# Shaping a minibinder against biotin carboxyl carrier protein

Our starting design is an 88-residue minibinder that lays its first two helices against the biotin carboxyl carrier protein of acetyl-CoA carboxylase from Actinomycetes. All structures and effects on binding here are computed estimates, untested by experiment.

Target, possibly one domain of the protein: MSDTHTLKTSIPGIFYRRPSPSEPVYVEVGQEVATGDIVGLVEIMKSFHSVPSDLAGTVVRFLVEDGAEVSPGQDIVELARS

Starting binder: QSPEDRRLLRTLRLILKTVIEMGMEEMLIEILENFGRNNIPDFEEIAEEYEEEYGYDSDEEMEEIIEEEENPEVALLILLGWIKKRMQ

Predicted starting complex, target first:
């Protein structure tokens, strides 16, 4: 039985799935990630903060859209533990 | 109030909420200082003055102060000073 986990942002801002508009997304749904792998980016007051995975697992889905505003503690990515 | 000012004020309110609910003071201070240095003339001197004036308000008082402030530079300075005192 797989165990699922939601990854949260600590800080508010604008969530992006890619490092810049001209680059591919950090990860795709179905992709395996290791602890520390970057899954997204949060922009706040023109500062950019990477969102690392806190565990090894598979990306099940994104709970927020690319470019969406996020609140502190908001769930952003659902991961299935390996 | 300009759309940009309104957006900055909203972001500052979210930062306040983040500090109250989750902490993250060191990271949020860095974010605010970086923005202030790039956008507020004489930032370092002015920020020190605000720290002395606003460092002792309660969470609830700070929420009211930031909600009522219409100038995002002033709101930033007030909030930064308050956050820095929480760490002392």
């Amino acid at each position: 039985m797989s165990d699922t986990h939601t990854l949260k942002t600590s800080i508010p801002g604008i969530f992006y799935r890619r490092p810049s508009p001209s680059e591919p997304v950090y990860v795709e749904v179905g992709q395996e990630v290791a602890t520390g792998d970057i899954v997204g980016l949060v922009e706040i007051m023109k500062s950019f903060h990477s969102v690392p995975s806190d565990l090894a697992g598979t990306v099940v889905r994104f709970l927020v859209e690319d470019g969406a505003e996020v609140s502190p503690g908001q769930d952003i990515v659902e991961l299935a533990r390996s | 109030q300009s759309p940009e000012d309104r957006r900055l004020l909203r972001t500052l309110r979210l930062i306040l909420k983040t500090v109250i609910e989750m902490g993250m003071e060191e990271m949020l201070i860095e974010i605010l200082e970086n923005f202030g240095r790039n956008n507020i003339p004489d930032f370092e001197e002015i920020a020190e003055e605000y720290e002395e004036e606003y460092g002792y308000d309660s969470d609830e008082e700070m929420e009211e102060i930031i909600e009522e402030e219409e100038n995002p530079e002033v709101a930033l300075l007030i909030l930064l000073g308050w956050i820095k005192k929480r760490m002392q």

The interface is mostly hydrophobic. Binder residues Thr11, Leu12, Ile31, Leu32 and Phe35 gather around the target's Met45, while binder Leu14 and Thr18 rest on its Pro12. A salt bridge joins binder Arg10 to target Glu69. Every change below is made in the binder, starting from the running best.

## 1. F35Y

Introduced into this binder, F35Y is predicted to be neutral for binding. Both aromatic rings reach from helix 2 to target Met45, so the added hydroxyl apparently matters little. We keep the starting design.

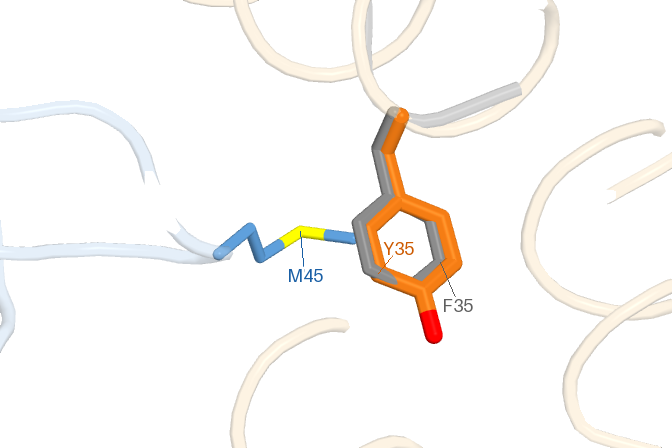
F35Y beside target Met45, with the old side chain gray, the new one orange and target residues blue. Only one of the repeated predictions is pictured each time, with dashes for its possible hydrogen bonds; some don't hold up in repeat predictions, and the text doesn't count them.

## 2. M22N

Modeled engagement of the target intensifies with M22N. In helix 1, methionine touches target Ser10, Pro72 and Gly73; the shorter, polar asparagine keeps only Pro72. The binder shifts, giving up contacts with target His49, while its Glu4 pairs with target Lys46 and its Leu14 reaches target Gly13. The benefit may come from this reseating. This mutant becomes the running best.

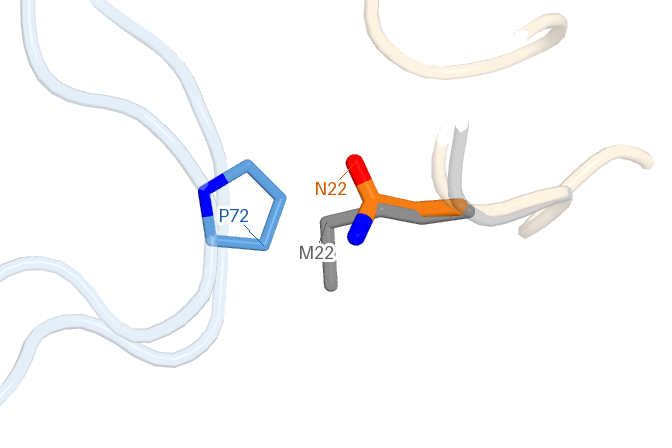
M22N near target Pro72, with the old binder laid onto the new pose.

## 3. R10I, T18V, I31M, F35Q

In short, the prediction for R10I, T18V, I31M and F35Q is far worse. No reliable placement emerges. Isoleucine cannot preserve the salt bridge to target Glu69, and glutamine removes a ring from target Met45 and Lys46, but we cannot divide the blame.

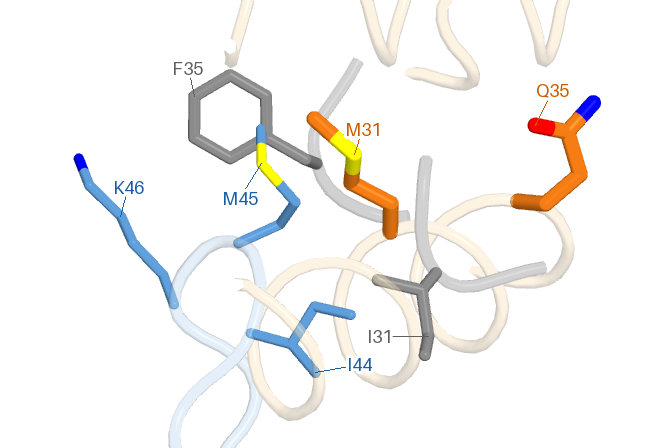
I31M and F35Q laid onto the earlier pose, near target Ile44, Met45 and Lys46.

## 4. V19I, M24G, M27E, I31W

Together, V19I, M24G, M27E and I31W seem to diminish predicted affinity. Binder position 24 loses target Pro72, position 27 loses target Ile11, and position 19 has no stable contact either way. Tryptophan keeps target Ile44 but trades Met45 for Ile11 and His49. New contacts along helix 1 apparently fail to compensate.

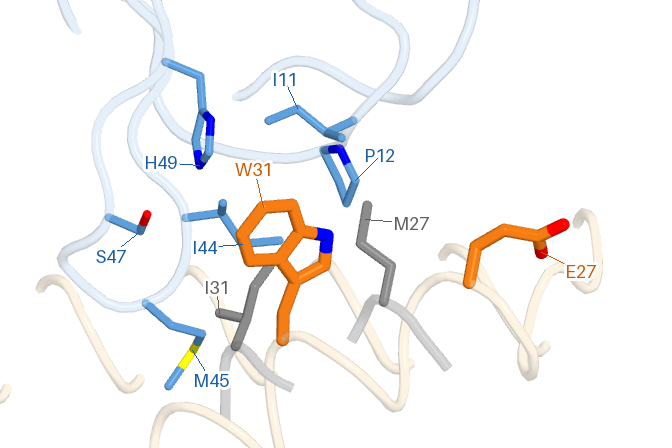
I31W and M27E with target residues including Ile11, Ile44, Met45 and His49.

## 5. L8Y, F35V

The binder with L8Y and F35V is expected to bind far less avidly than the running best. Both original residues touch target Met45, and the mutant has no dependable pose. Enlarging one side chain while shrinking the other may spoil the fit around that methionine.

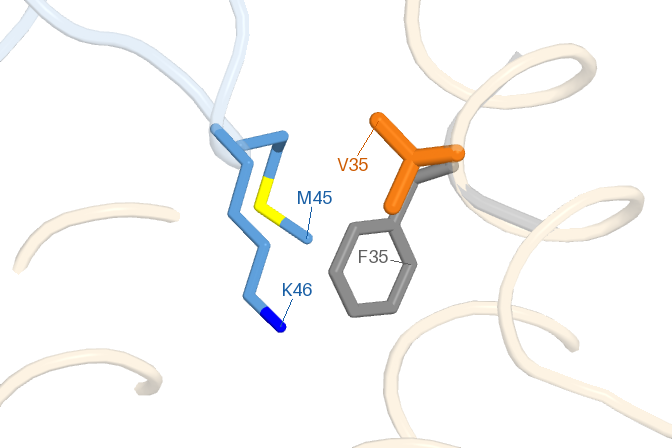
F35V laid onto the earlier pose, beside target Met45 and Lys46.

## 6. R10K, M27Y, L28F, F35W

R10K, M27Y, L28F and F35W together are a large predicted setback. Lysine retains the charge that pairs with target Glu69, but helix 2 gains three bulkier side chains near target Ile11, Pro12 and Met45. Crowding is plausible, although the placement is too uncertain to show it.

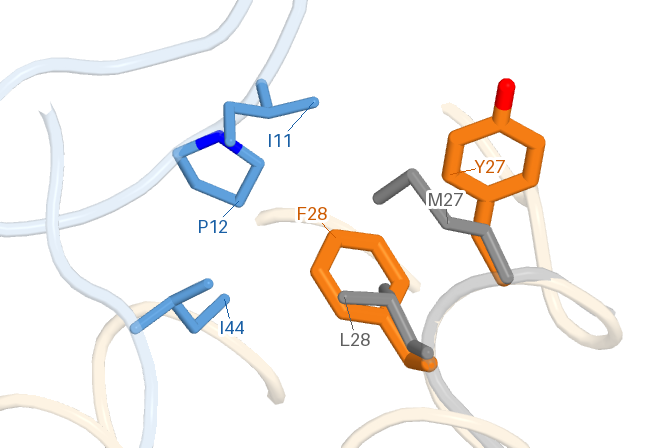
M27Y and L28F laid onto the earlier pose, near target Ile11, Pro12 and Ile44.

## 7. F35W

Computed engagement wanes with F35W alone. Phenylalanine contacts target Met45 and Lys46, whereas tryptophan keeps only Met45. Binder Leu14 also loses target Gly13, and binder Ile15 loses target Met45. Since tyrosine is tolerated, the larger double ring may be the problem.

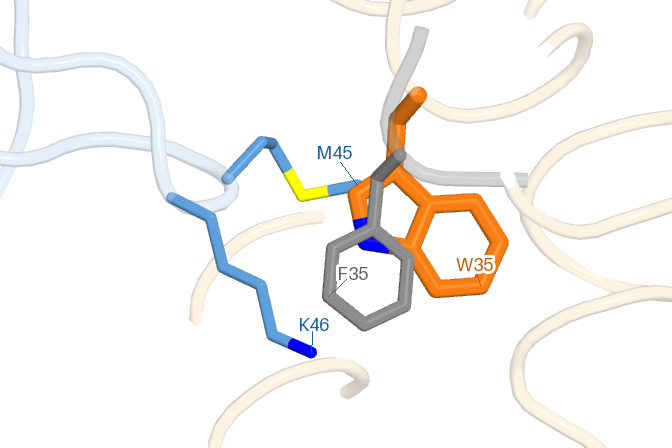
F35W beside target Met45 and Lys46.

## 8. L8A, F35Y, N71S, L76A

If I had to sum up the prediction for L8A, F35Y, N71S and L76A in a word, it would be better. Binder position 8 switches from target Met45 to Lys46, and tyrosine keeps phenylalanine's contacts with both. Position 71, in a binder loop, has no lasting contact, and position 76, in helix 5, still only grazes target Met45.

Binder Asp5 replaces Glu4 in the salt bridge to target Lys46, and binder Arg7 and Arg10 gain target Ile14, though some packing against target Met45 and Pro12 disappears. The small alanine may let helix 1 settle differently, but its effect is not isolated. All four changes carry forward.

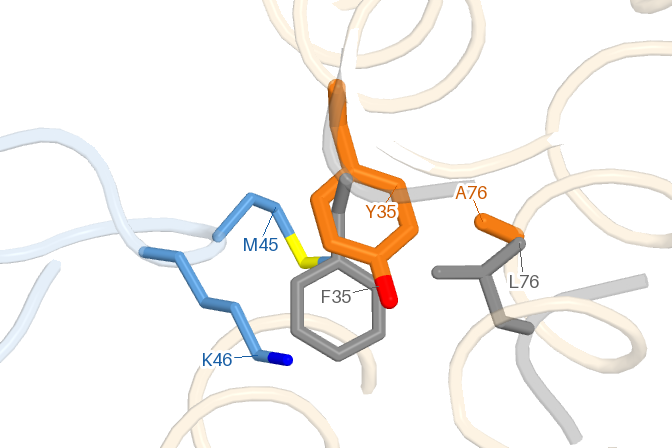
F35Y and L76A with target Met45 and Lys46.

## 9. R7G, M24Q

R7G with M24Q seems to diminish modeled affinity sharply. Glycine erases arginine's packing against target Ile14 and its salt bridge with target Glu43, and may also loosen helix 1. Glutamine gives up target Pro72 and merely brushes Ser10. Either loss could matter.

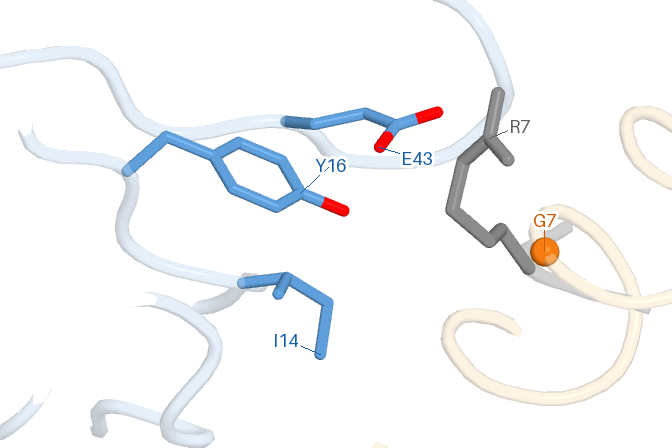
R7G with target Ile14, Tyr16 and Glu43.

## 10. R10V, M27E

The binder with R10V and M27E is predicted to bind more avidly than the running best. Valine keeps contact with target Ile14 and Glu69 without the salt bridge, while glutamate lets go of target Ile11. Those interactions appear dispensable here, but the contacts do not explain the gain. Both changes join the running best.

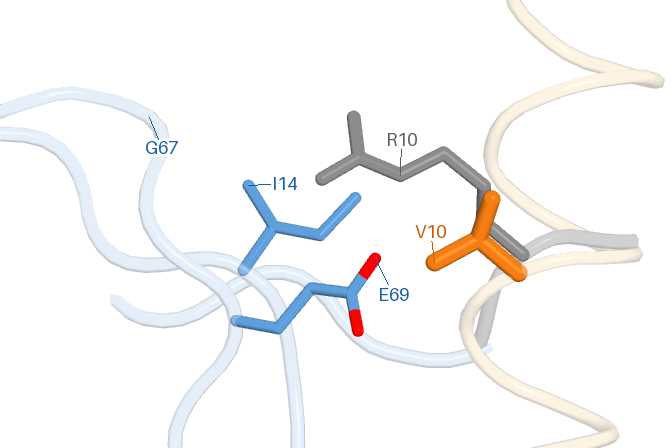
R10V with target Ile14, Gly67 and Glu69.

## 11. T11Q, I31W

Introduced together, T11Q and I31W are a major setback for predicted binding. Glutamine preserves threonine's hydrogen bond to the backbone of target Met45 but exchanges target Gly13 for Glu43. Tryptophan again leaves Met45. Although binder Asn39 gains a hydrogen bond to target Lys46, binder Asp5 loses its salt bridge and Arg7 its packing, suggesting that the added bulk disturbs helix 1.

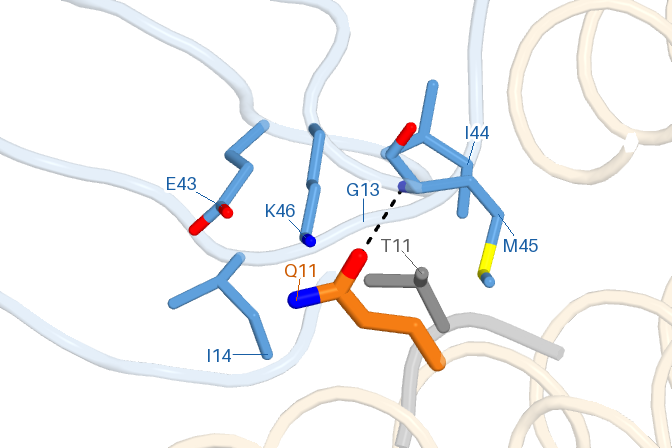
T11Q among target residues including Gly13, Glu43 and Met45.

## 12. R7H

Predicted engagement by the R7H mutant wanes. Histidine still touches target Ile14 and Glu43, but a hydrogen bond replaces the salt bridge, and binder Asp5 and Ala8 lose target Lys46. Histidine is shorter and mostly uncharged, so this single change suggests that arginine's reach and charge matter.

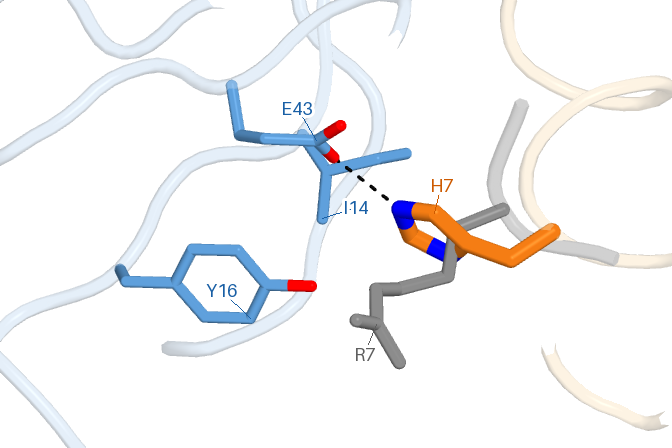
R7H with target Ile14, Tyr16 and Glu43.

## 13. T11Q, M24G, I31W, I83V

The computed verdict on T11Q, M24G, I31W and I83V is much worse. There is no trustworthy pose to read. This mutant repeats the pair from mutant 11 and removes a loop side chain that rests on target Pro72; binder Ile83, in helix 5, has no regular contact to lose.

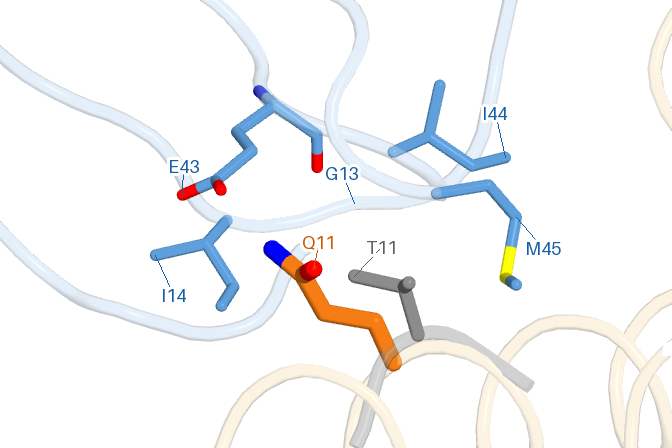
T11Q laid onto the earlier pose, near target residues including Gly13, Ile44 and Met45.

## 14. E4A, D5Y, R7N, I15S

E4A, D5Y, R7N and I15S seem to cut predicted affinity severely. The mutant cannot be placed with confidence. Binder Glu4 only skims target Lys46, but the other changes remove the charged partners of target Lys46 and Glu43 and hydrophobic cover for Ile44 and Met45, probably weakening helix 1's hold at several points.

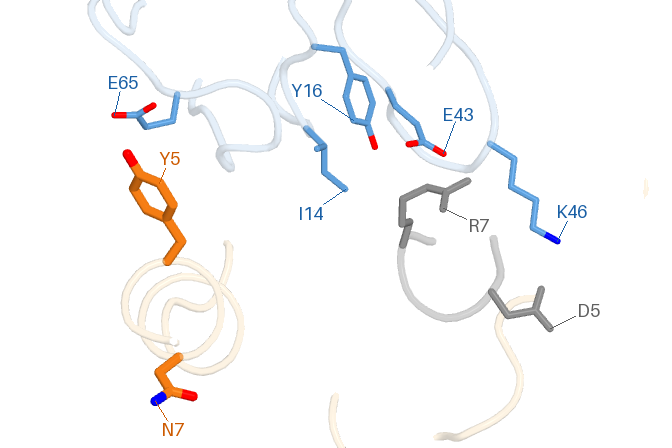
D5Y and R7N laid onto the earlier pose, near target residues including Ile14, Glu43 and Lys46.

## 15. T11R, L14K

With T11R and L14K, the binder is expected to bind much less avidly than the running best. Both original residues lie against target Gly13, where the surface is essentially backbone. Long, charged replacements may not fit there, though no convincing pose is available to check.

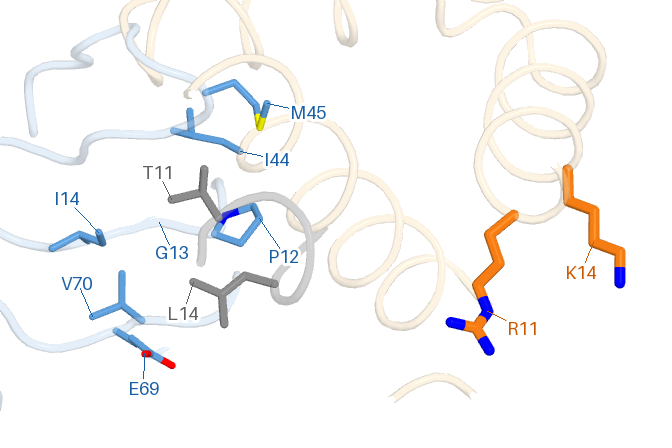
T11R and L14K laid onto the earlier pose, near target residues including Gly13, Met45 and Glu69.

## 16. A8R, L32I

A8R with L32I is a large setback for modeled binding. The binder shifts, its positions 8 and 32 lose target Lys46 and Met45 respectively, and its Asp5 salt bridge breaks. Arginine might crowd or repel the lysine, although isoleucine's different branching could also contribute.

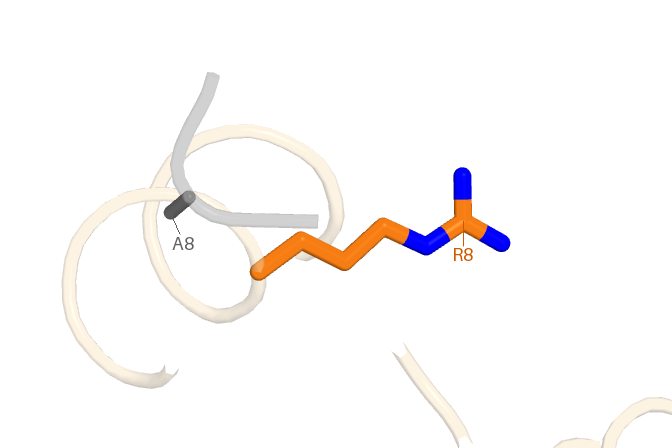
A8R with the old binder laid onto the new pose and no target residue close enough to draw.

## 17. T11L, N34Y

Computed engagement falls steeply with T11L and N34Y. The pose moves, and neither new residue holds a target contact. Leucine lacks the hydroxyl threonine can offer to target Met45's backbone, which is one plausible cause. Binder Asn34 only grazes target Ser47, but its replacement may matter too.

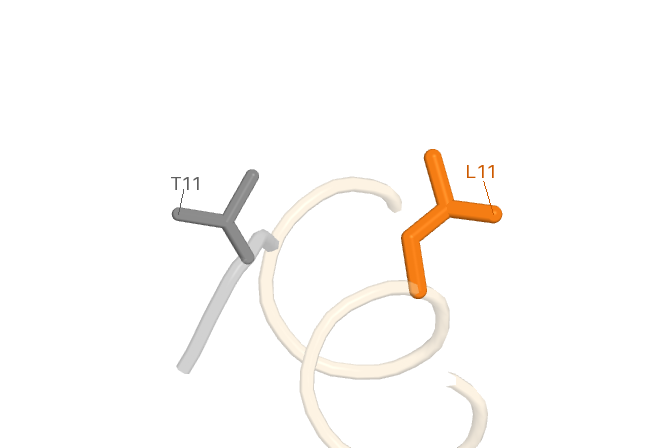
T11L with the old binder laid onto the new pose and no target residue within drawing range.

## 18. I15W

Summed up briefly, I15W is predicted to be far worse. Isoleucine in helix 1 lies against target Ile44 and Met45; tryptophan keeps Ile44 but leaves Met45 for Ile11 and Pro12. Binder Ala8 slips from target Lys46 to Met45, and binder Val10 loses target Ile14. The large ring probably disrupts its neighbors' fit.

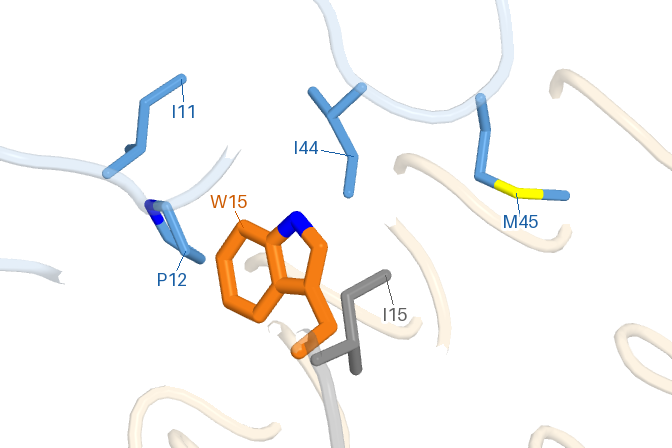
I15W with target Ile11, Pro12, Ile44 and Met45.

## What this target wants

The overall best is mutant 10, predicted to bind far better than the start. It carries L8A, R10V, M22N, M27E, F35Y, N71S and L76A, and its interface is modeled with confidence.

Final binder: QSPEDRRALVTLRLILKTVIENGMEEELIEILENYGRNNIPDFEEIAEEYEEEYGYDSDEEMEEIIEEEESPEVAALILLGWIKKRMQ

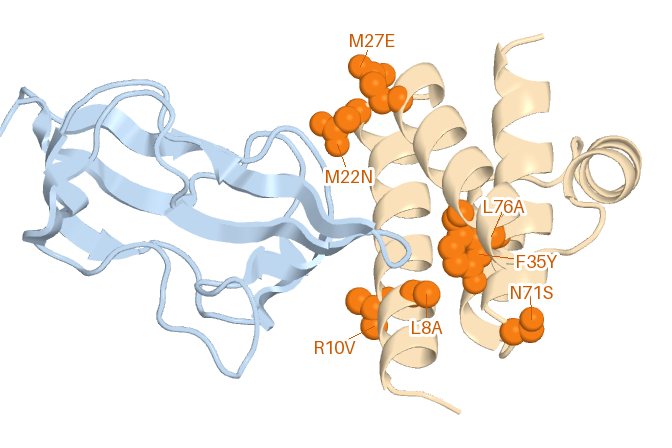
The final complex, with the target pale blue, the binder pale orange and side chains that differ from the start as orange spheres.

The predictions favor a close hydrophobic fit around target Ile44 and Met45, supplied by binder Leu12, Ile15, Ile31, Leu32 and phenylalanine or tyrosine at 35. They favor keeping a compact hydrogen-bonding residue, binder Thr11, beside target Met45's backbone, with binder Leu14 over target Gly13. Binder Thr18, Met24 and Leu28 cover the target's Pro12 and Pro72, and asparagine is preferred to methionine at binder position 22.

Early in helix 1, the favored design pairs binder Asp5 with target Lys46 and binder Arg7 with target Glu43, alongside small nonpolar residues at 8 and 10. A salt bridge to target Glu69 appears optional.

The clearest things to avoid in the binder are tryptophan at 15 or 35 and losing arginine at 7. Larger residues at 11 and 31, or arginine at 8, are also disfavored by the predictions, though that evidence comes only from combined changes.